The binder covers a patch of a macro domain-containing protein where two loops lie beside a helical rim. One loop offers small hydrophobic side chains and exposed, glycine-rich backbone, the other presents a tryptophan among polar neighbours, and the rim carries positively charged lysine and arginine.

Target sequence: MVEFVIGTDIFKHDGDLYLITVNCIGVMGAGLAKSFKEMHPDLYERYRHDCKMKMITIGNPVIYQADNGKRYMMFPTKDRWQDPSQASYISAGLTWMVDSVGEGEEIDPKWKIVIPPLGCANGGLNFNEVRETIKTFGEAMPNPIVVVYPPWMESSETWD

Starting design, a 94-residue minibinder: NNKKSNLTKKQAQKLLDGVKKLPGGKEYLKEMIDELKNKDKDPDDVVTFMVYYFDELYDIVEKVQEDAAKEGDYEGEKITKDEFIKLLEEALNQ

All structures and changes in binding described here come from a computational model that scores predicted interfaces, not from measurement.

Binder helix 4 runs along the target's I25–A30 loop and reaches the rim at K34, K37, Y44, R48 and K52. Helix 3 spans target I25 and the R80–P84 loop, which also meets a loop near the binder's N-terminus. Each variant is made from the baseline, the best design so far, and compared with it. All edits are in the binder.

## Variant 1: N6E and E62D

With N6E and E62D, predicted binding is far weaker than for the starting design. In helix 4, E62 rests against target V27, M28 and G29, hydrogen-bonds to Y44 and the M28 backbone, and forms a salt bridge with K37. Aspartate, one methylene shorter, keeps only the salt bridge. In the binder's N-terminal loop, E6 loses the hydrogen bond to target D83 but lies along Q82–P84. Lost reach at position 62 is a plausible cause, though the edits cannot be separated.

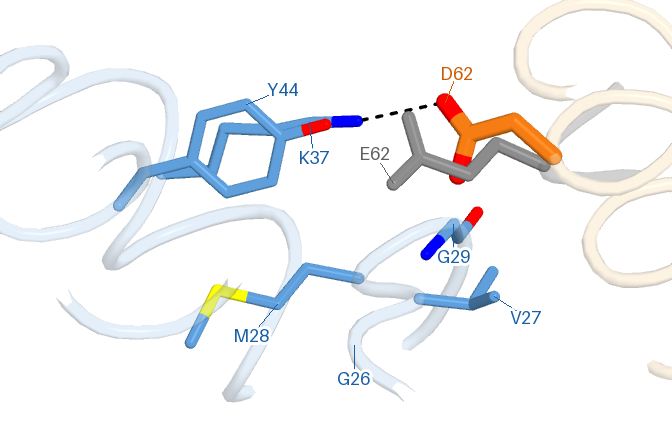
E62D, with the old side chain in gray, the new one in orange, and target residues including M28, K37 and Y44 in blue. Dashes in these pictures mark polar contacts in a single prediction; only those that persist from model to model count as bonds in the text.

## Variant 2: D42Q and V61W

The variant carrying D42Q and V61W scores far below the baseline. Originally, loop residue D42 pairs with target R80, and V61 in helix 4 sits against target V27 and W81. The model cannot place the variant reliably, so its contacts are unknown. Tryptophan may be too bulky for the space that valine fills.

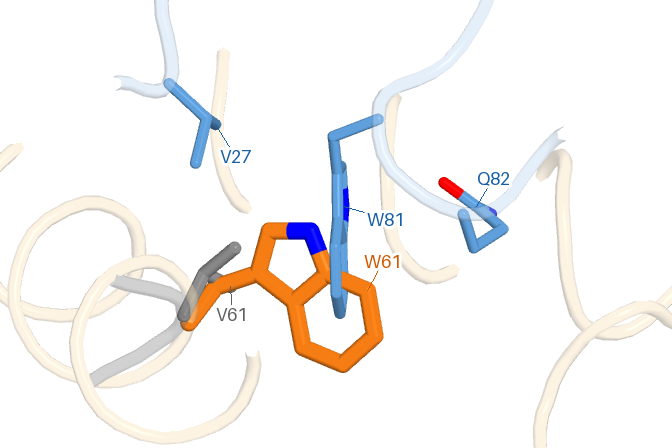
V61W beside target V27, W81 and Q82, with the variant laid onto the baseline's pose.

## Variant 3: D44W and E62N

Together, D44W and E62N come out far behind in the prediction, and no dependable binding arrangement emerges. In the baseline, D44 in helix 3 hydrogen-bonds to target Q82. Tryptophan puts a large ring at this polar site, while asparagine lacks the length and charge with which E62 reaches target Y44 and K37. Either could account for the loss.

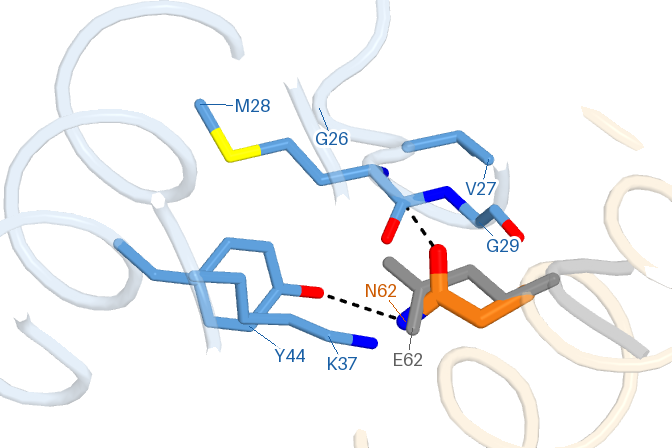
E62N near target M28, K37 and Y44.

## Variant 4: D45E and E66K

D45E with E66K is expected to give a much weaker binder. Both original residues form salt bridges, D45 from helix 3 to target R80 and E66 from helix 4 to target K34. The new geometry is uncertain, but lysine could repel K34, and the longer glutamate could fit R80 less well.

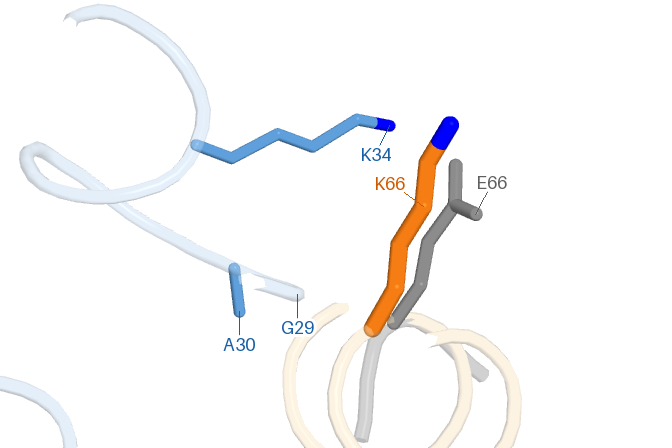
E66K near target G29, A30 and K34, with the variant superimposed on the baseline's pose.

## Variant 5: D42N

On its own, D42N scores about level with the starting design, which remains the baseline. The neutral amide gives up the loop's salt bridge to target R80 and only grazes that residue. This bridge seems to contribute little, perhaps because binder D45 also pairs with R80.

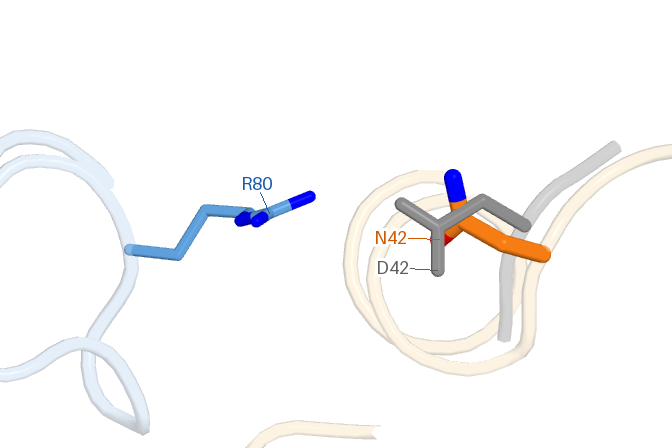
D42N beside target R80.

## Variant 6: V51I and Y52F

Predicted binding is stronger with V51I and Y52F, and both edits enter the baseline. In helix 3, V51 scarcely reaches target I25, whereas the larger isoleucine packs against it. F52, lacking tyrosine's hydroxyl, keeps the contacts with target I25 and K52 and drops the one with K54. Better hydrophobic cover for I25 is a reasonable explanation, but the gain belongs to the pair.

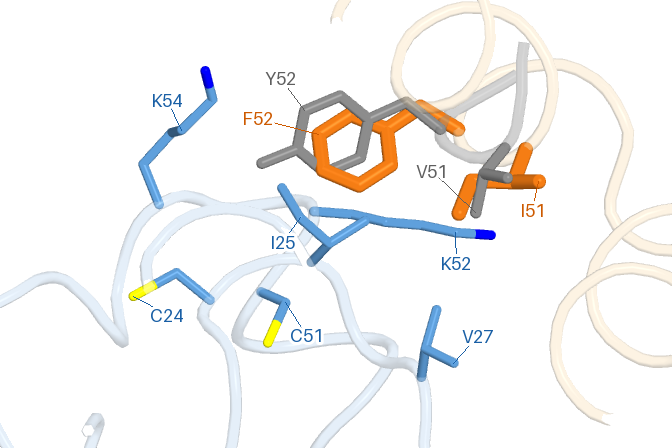
V51I and Y52F around target I25, K52 and K54.

## Variant 7: E62Q and A69E

E62Q and A69E, both in helix 4, put the design far behind in the prediction, with its position on the target unresolved. Glutamine matches glutamate in length but cannot form the salt bridge with target K37. The other edit adds bulk and charge where alanine only brushes target A30 and N122, so it may share the responsibility.

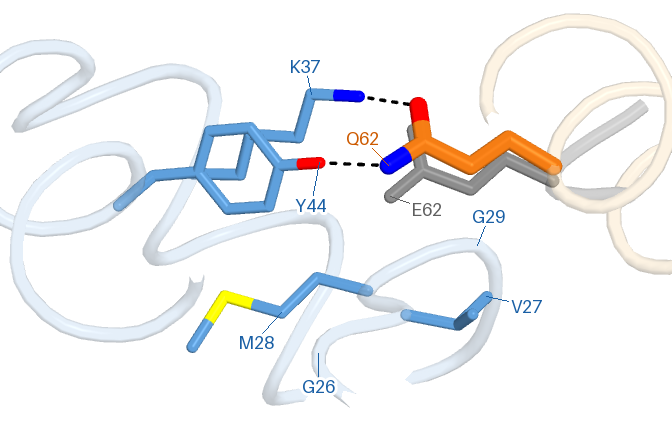
E62Q among target M28, K37 and Y44.

## Variant 8: T48G

The single edit T48G scores below the baseline. Threonine in helix 3 leans on target I25, a contact that nearly vanishes with glycine, and binder Y58 also loses its packing against target V27. Glycine probably leaves I25 less covered, and its flexibility may loosen the helix.

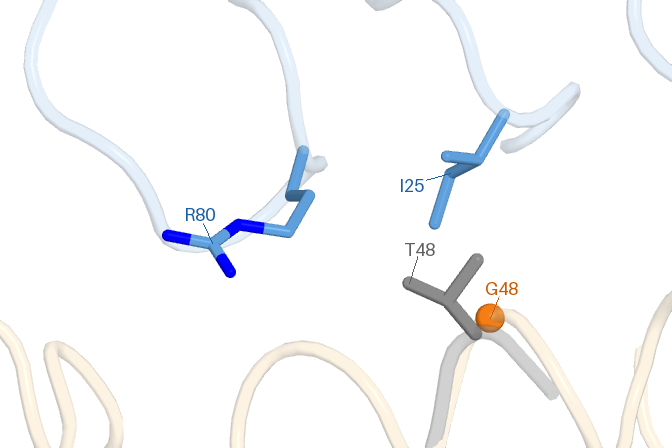
T48G with target I25 and R80.

## Variant 9: F52K and E62D

A much weaker binder is expected from F52K with E62D. The first edit replaces the helix 3 ring that lies against target I25 and K52 with a positive charge, close to an already positive rim. The second again shortens the acid that reaches target M28 and Y44. Both are plausible penalties, although the modelled complex is too uncertain to show either.

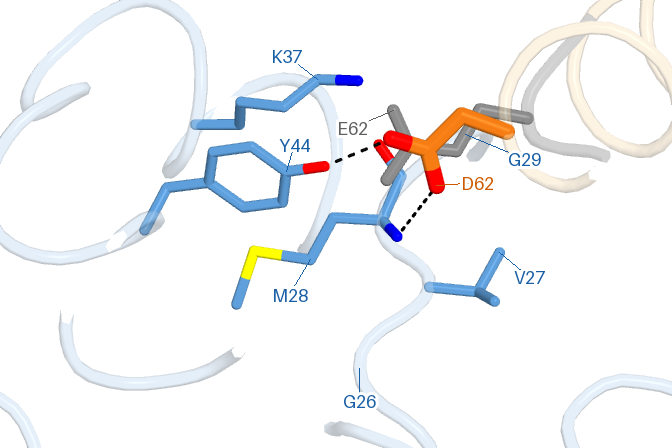
E62D near target V27, M28, K37 and Y44.

## Variant 10: D42S and L88I

The combination of D42S and L88I comes out ahead in the prediction and is carried forward. Serine gives up the loop's salt bridge with target R80 and makes no lasting contact in its place. Position 88, in helix 5, has no steady contact with the target before or after. The contacts do not explain this gain.

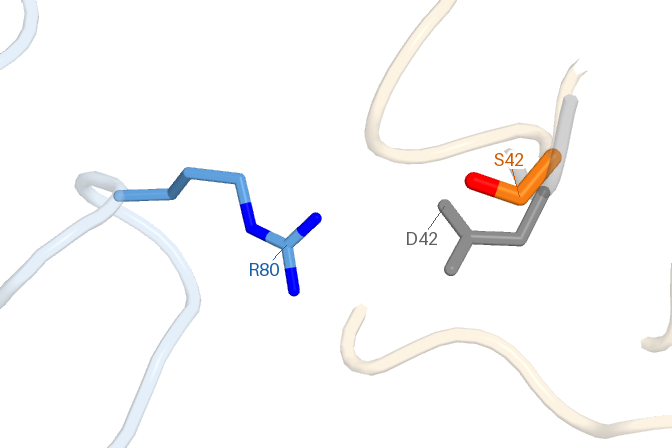
D42S beside target R80.

## Variant 11: D55L and E62V

Predicted binding becomes far weaker with D55L and E62V, which replace acids in helix 4 with hydrophobic residues. D55 forms salt bridges with target R48 and K52, whereas leucine merely skims R48. V62 retains only glancing contact with the target site around M28, K37 and Y44. Binder Y58 also loses its hydrogen bond to the target's I25 backbone. New contacts elsewhere, including binder F52 against target C51, apparently cannot make up for the lost polar interactions.

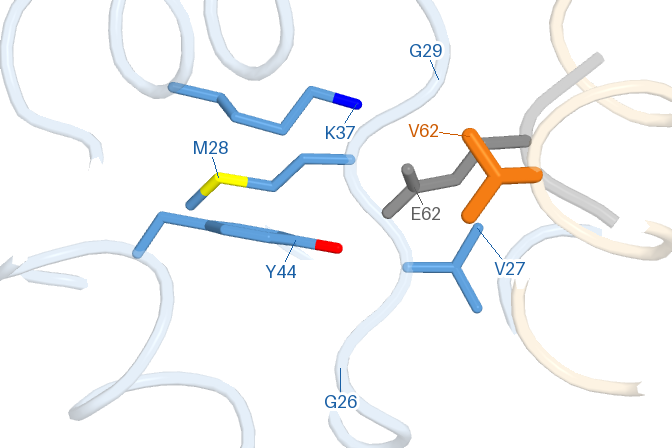
E62V facing target V27, M28, K37 and Y44.

## Variant 12: E66H

E66H scores above the baseline and is kept. This helix 4 position gives up its salt bridge with target K34, and histidine makes only faint contact with K34 and G29. Elsewhere, binder Q11 gains packing against target W81, while binder Q65 loses a hydrogen bond to the target's A30 backbone. The bridge appears dispensable. The added W81 contact may help, though how the edit produces it is unclear.

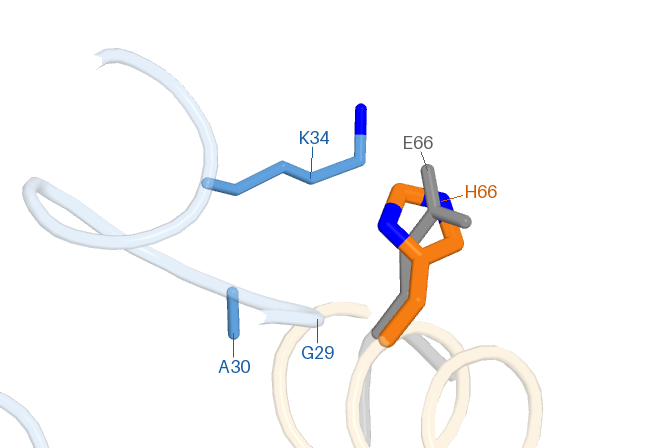
E66H near target G29, A30 and K34.

## Variant 13: I51P

With I51P, the design scores far below the baseline. Position 51 loses its packing against target I25, and contacts with the other target loop rearrange: binder V47 gains W81, but binder Q11 loses it and binder D45 no longer pairs with R80. Proline cannot donate a backbone hydrogen bond, so it probably distorts helix 3 as well as removing a hydrophobic contact.

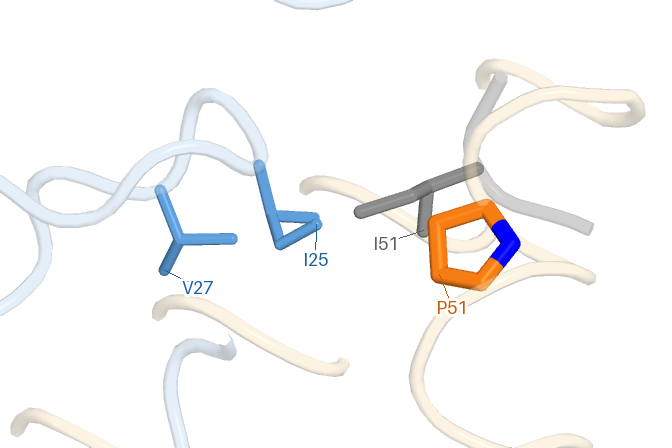
I51P beside target I25 and V27.

## Variant 14: F52H

F52H is expected to make a weaker binder. Histidine in helix 3 keeps the packing against target I25 and K52 and adds hydrogen bonds to both. However, binder Y58 loses its own hydrogen bond to the I25 backbone, along with its packing against target V27 and K52. The polar ring may compete with Y58, which suggests judging a new hydrogen bond by what its neighbours give up.

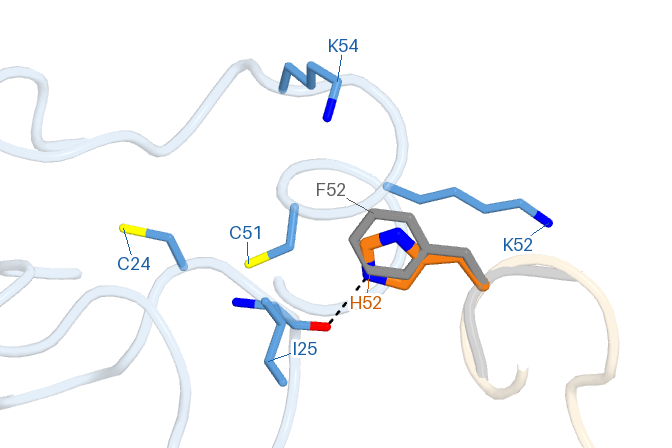
F52H among target I25, C51 and K52.

## Variant 15: I51E and Q65D

The pair I51E and Q65D comes out far behind in the prediction and yields no trustworthy placement. Glutamate brings a charge to the helix 3 position facing hydrophobic target I25. In helix 4, Q65 lies against target V27, G29, A30 and W81 and hydrogen-bonds to the G29 backbone. Aspartate may be too short for that role, and burying either new charge is likely to be costly.

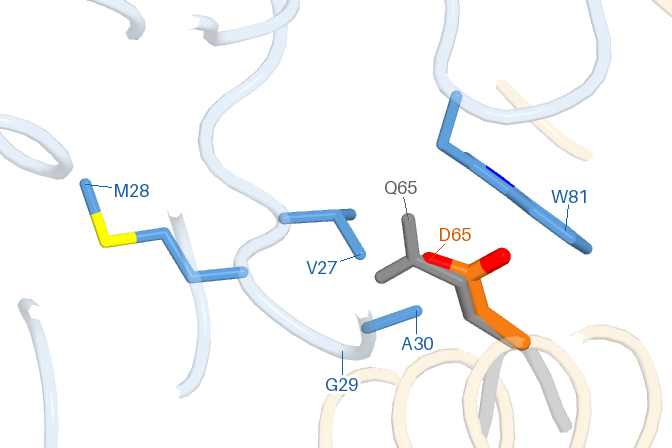
Q65D near target V27, G29, A30 and W81.

## Variant 16: L7N and E62L

For L7N with E62L, predicted binding is much weaker. Loop residue L7 rests on target Q82 in the baseline, and asparagine offers less nonpolar surface there. Leucine at position 62 cannot reproduce glutamate's polar bonds to target M28, K37 and Y44. These explanations rest on chemistry, since the model finds no convincing fit for the variant.

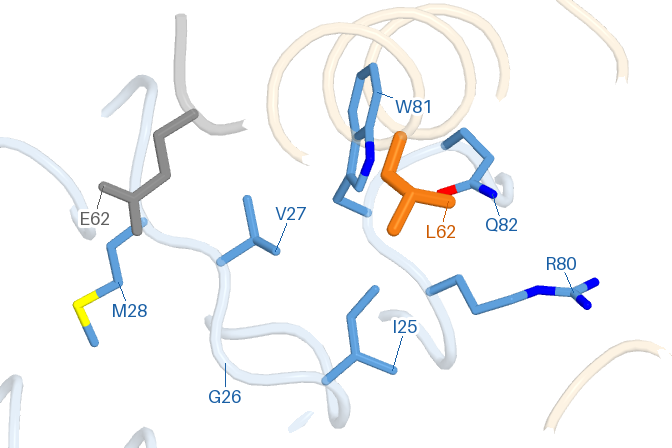
E62L with target residues including G26, V27 and M28, the variant overlaid on the baseline's pose.

## Variant 17: Y58W and Q65F

Y58W combined with Q65F scores far below the baseline, and how it docks is unclear. Both original helix 4 residues hydrogen-bond to target backbone, Y58 at I25 and Q65 at G29. Tryptophan lacks tyrosine's hydroxyl and phenylalanine has no polar group, so the edits may remove these bonds while crowding the target loop.

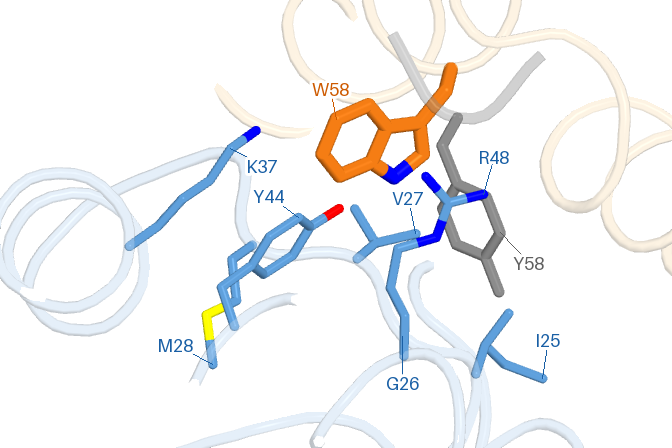
Y58W among target I25, G26, V27 and R48.

## The resulting design

The best design is variant 12, which carries D42S, V51I, Y52F, E66H and L88I. Its predicted binding is far stronger than that of the starting design, and its interface is modelled with confidence.

Final sequence: NNKKSNLTKKQAQKLLDGVKKLPGGKEYLKEMIDELKNKDKSPDDVVTFMIFYFDELYDIVEKVQHDAAKEGDYEGEKITKDEFIKLIEEALNQ

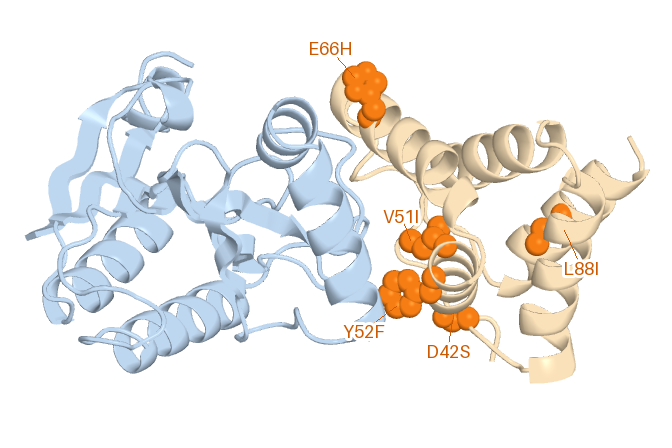
The whole final complex, with the target in pale blue, the binder in pale orange, and side chains that differ from the start as orange spheres.

## What this target wants from a binder

The predictions favor a helix 4 that matches the target's I25–A30 loop in both shape and hydrogen bonding. Glutamate at binder position 62 has the reach and charge to join the target's M28 backbone, K37 and Y44, and every variant replacing it scores far lower, although each also carries another edit. Binder Y58 and Q65 add bonds to the target backbone, compact V61 fits against target V27 and W81, and D55 pairs with target R48 and K52. Edits at these positions likewise come only in pairs.

On helix 3, the predictions favor covering target I25 with threonine at 48, isoleucine at 51 and phenylalanine at 52. Glycine, proline and histidine at those respective positions each weaken predicted binding. By contrast, the salt bridges from binder positions 42 and 66 appear unnecessary, and the best design has serine and histidine there.

The changes to avoid are helix-disrupting residues in the I25 patch and edits that disturb binder Y58. The paired edits also argue, less directly, against shortening or neutralizing E62, placing charges against target I25, adding lysine opposite the positive rim, and putting bulky rings into closely fitted sites.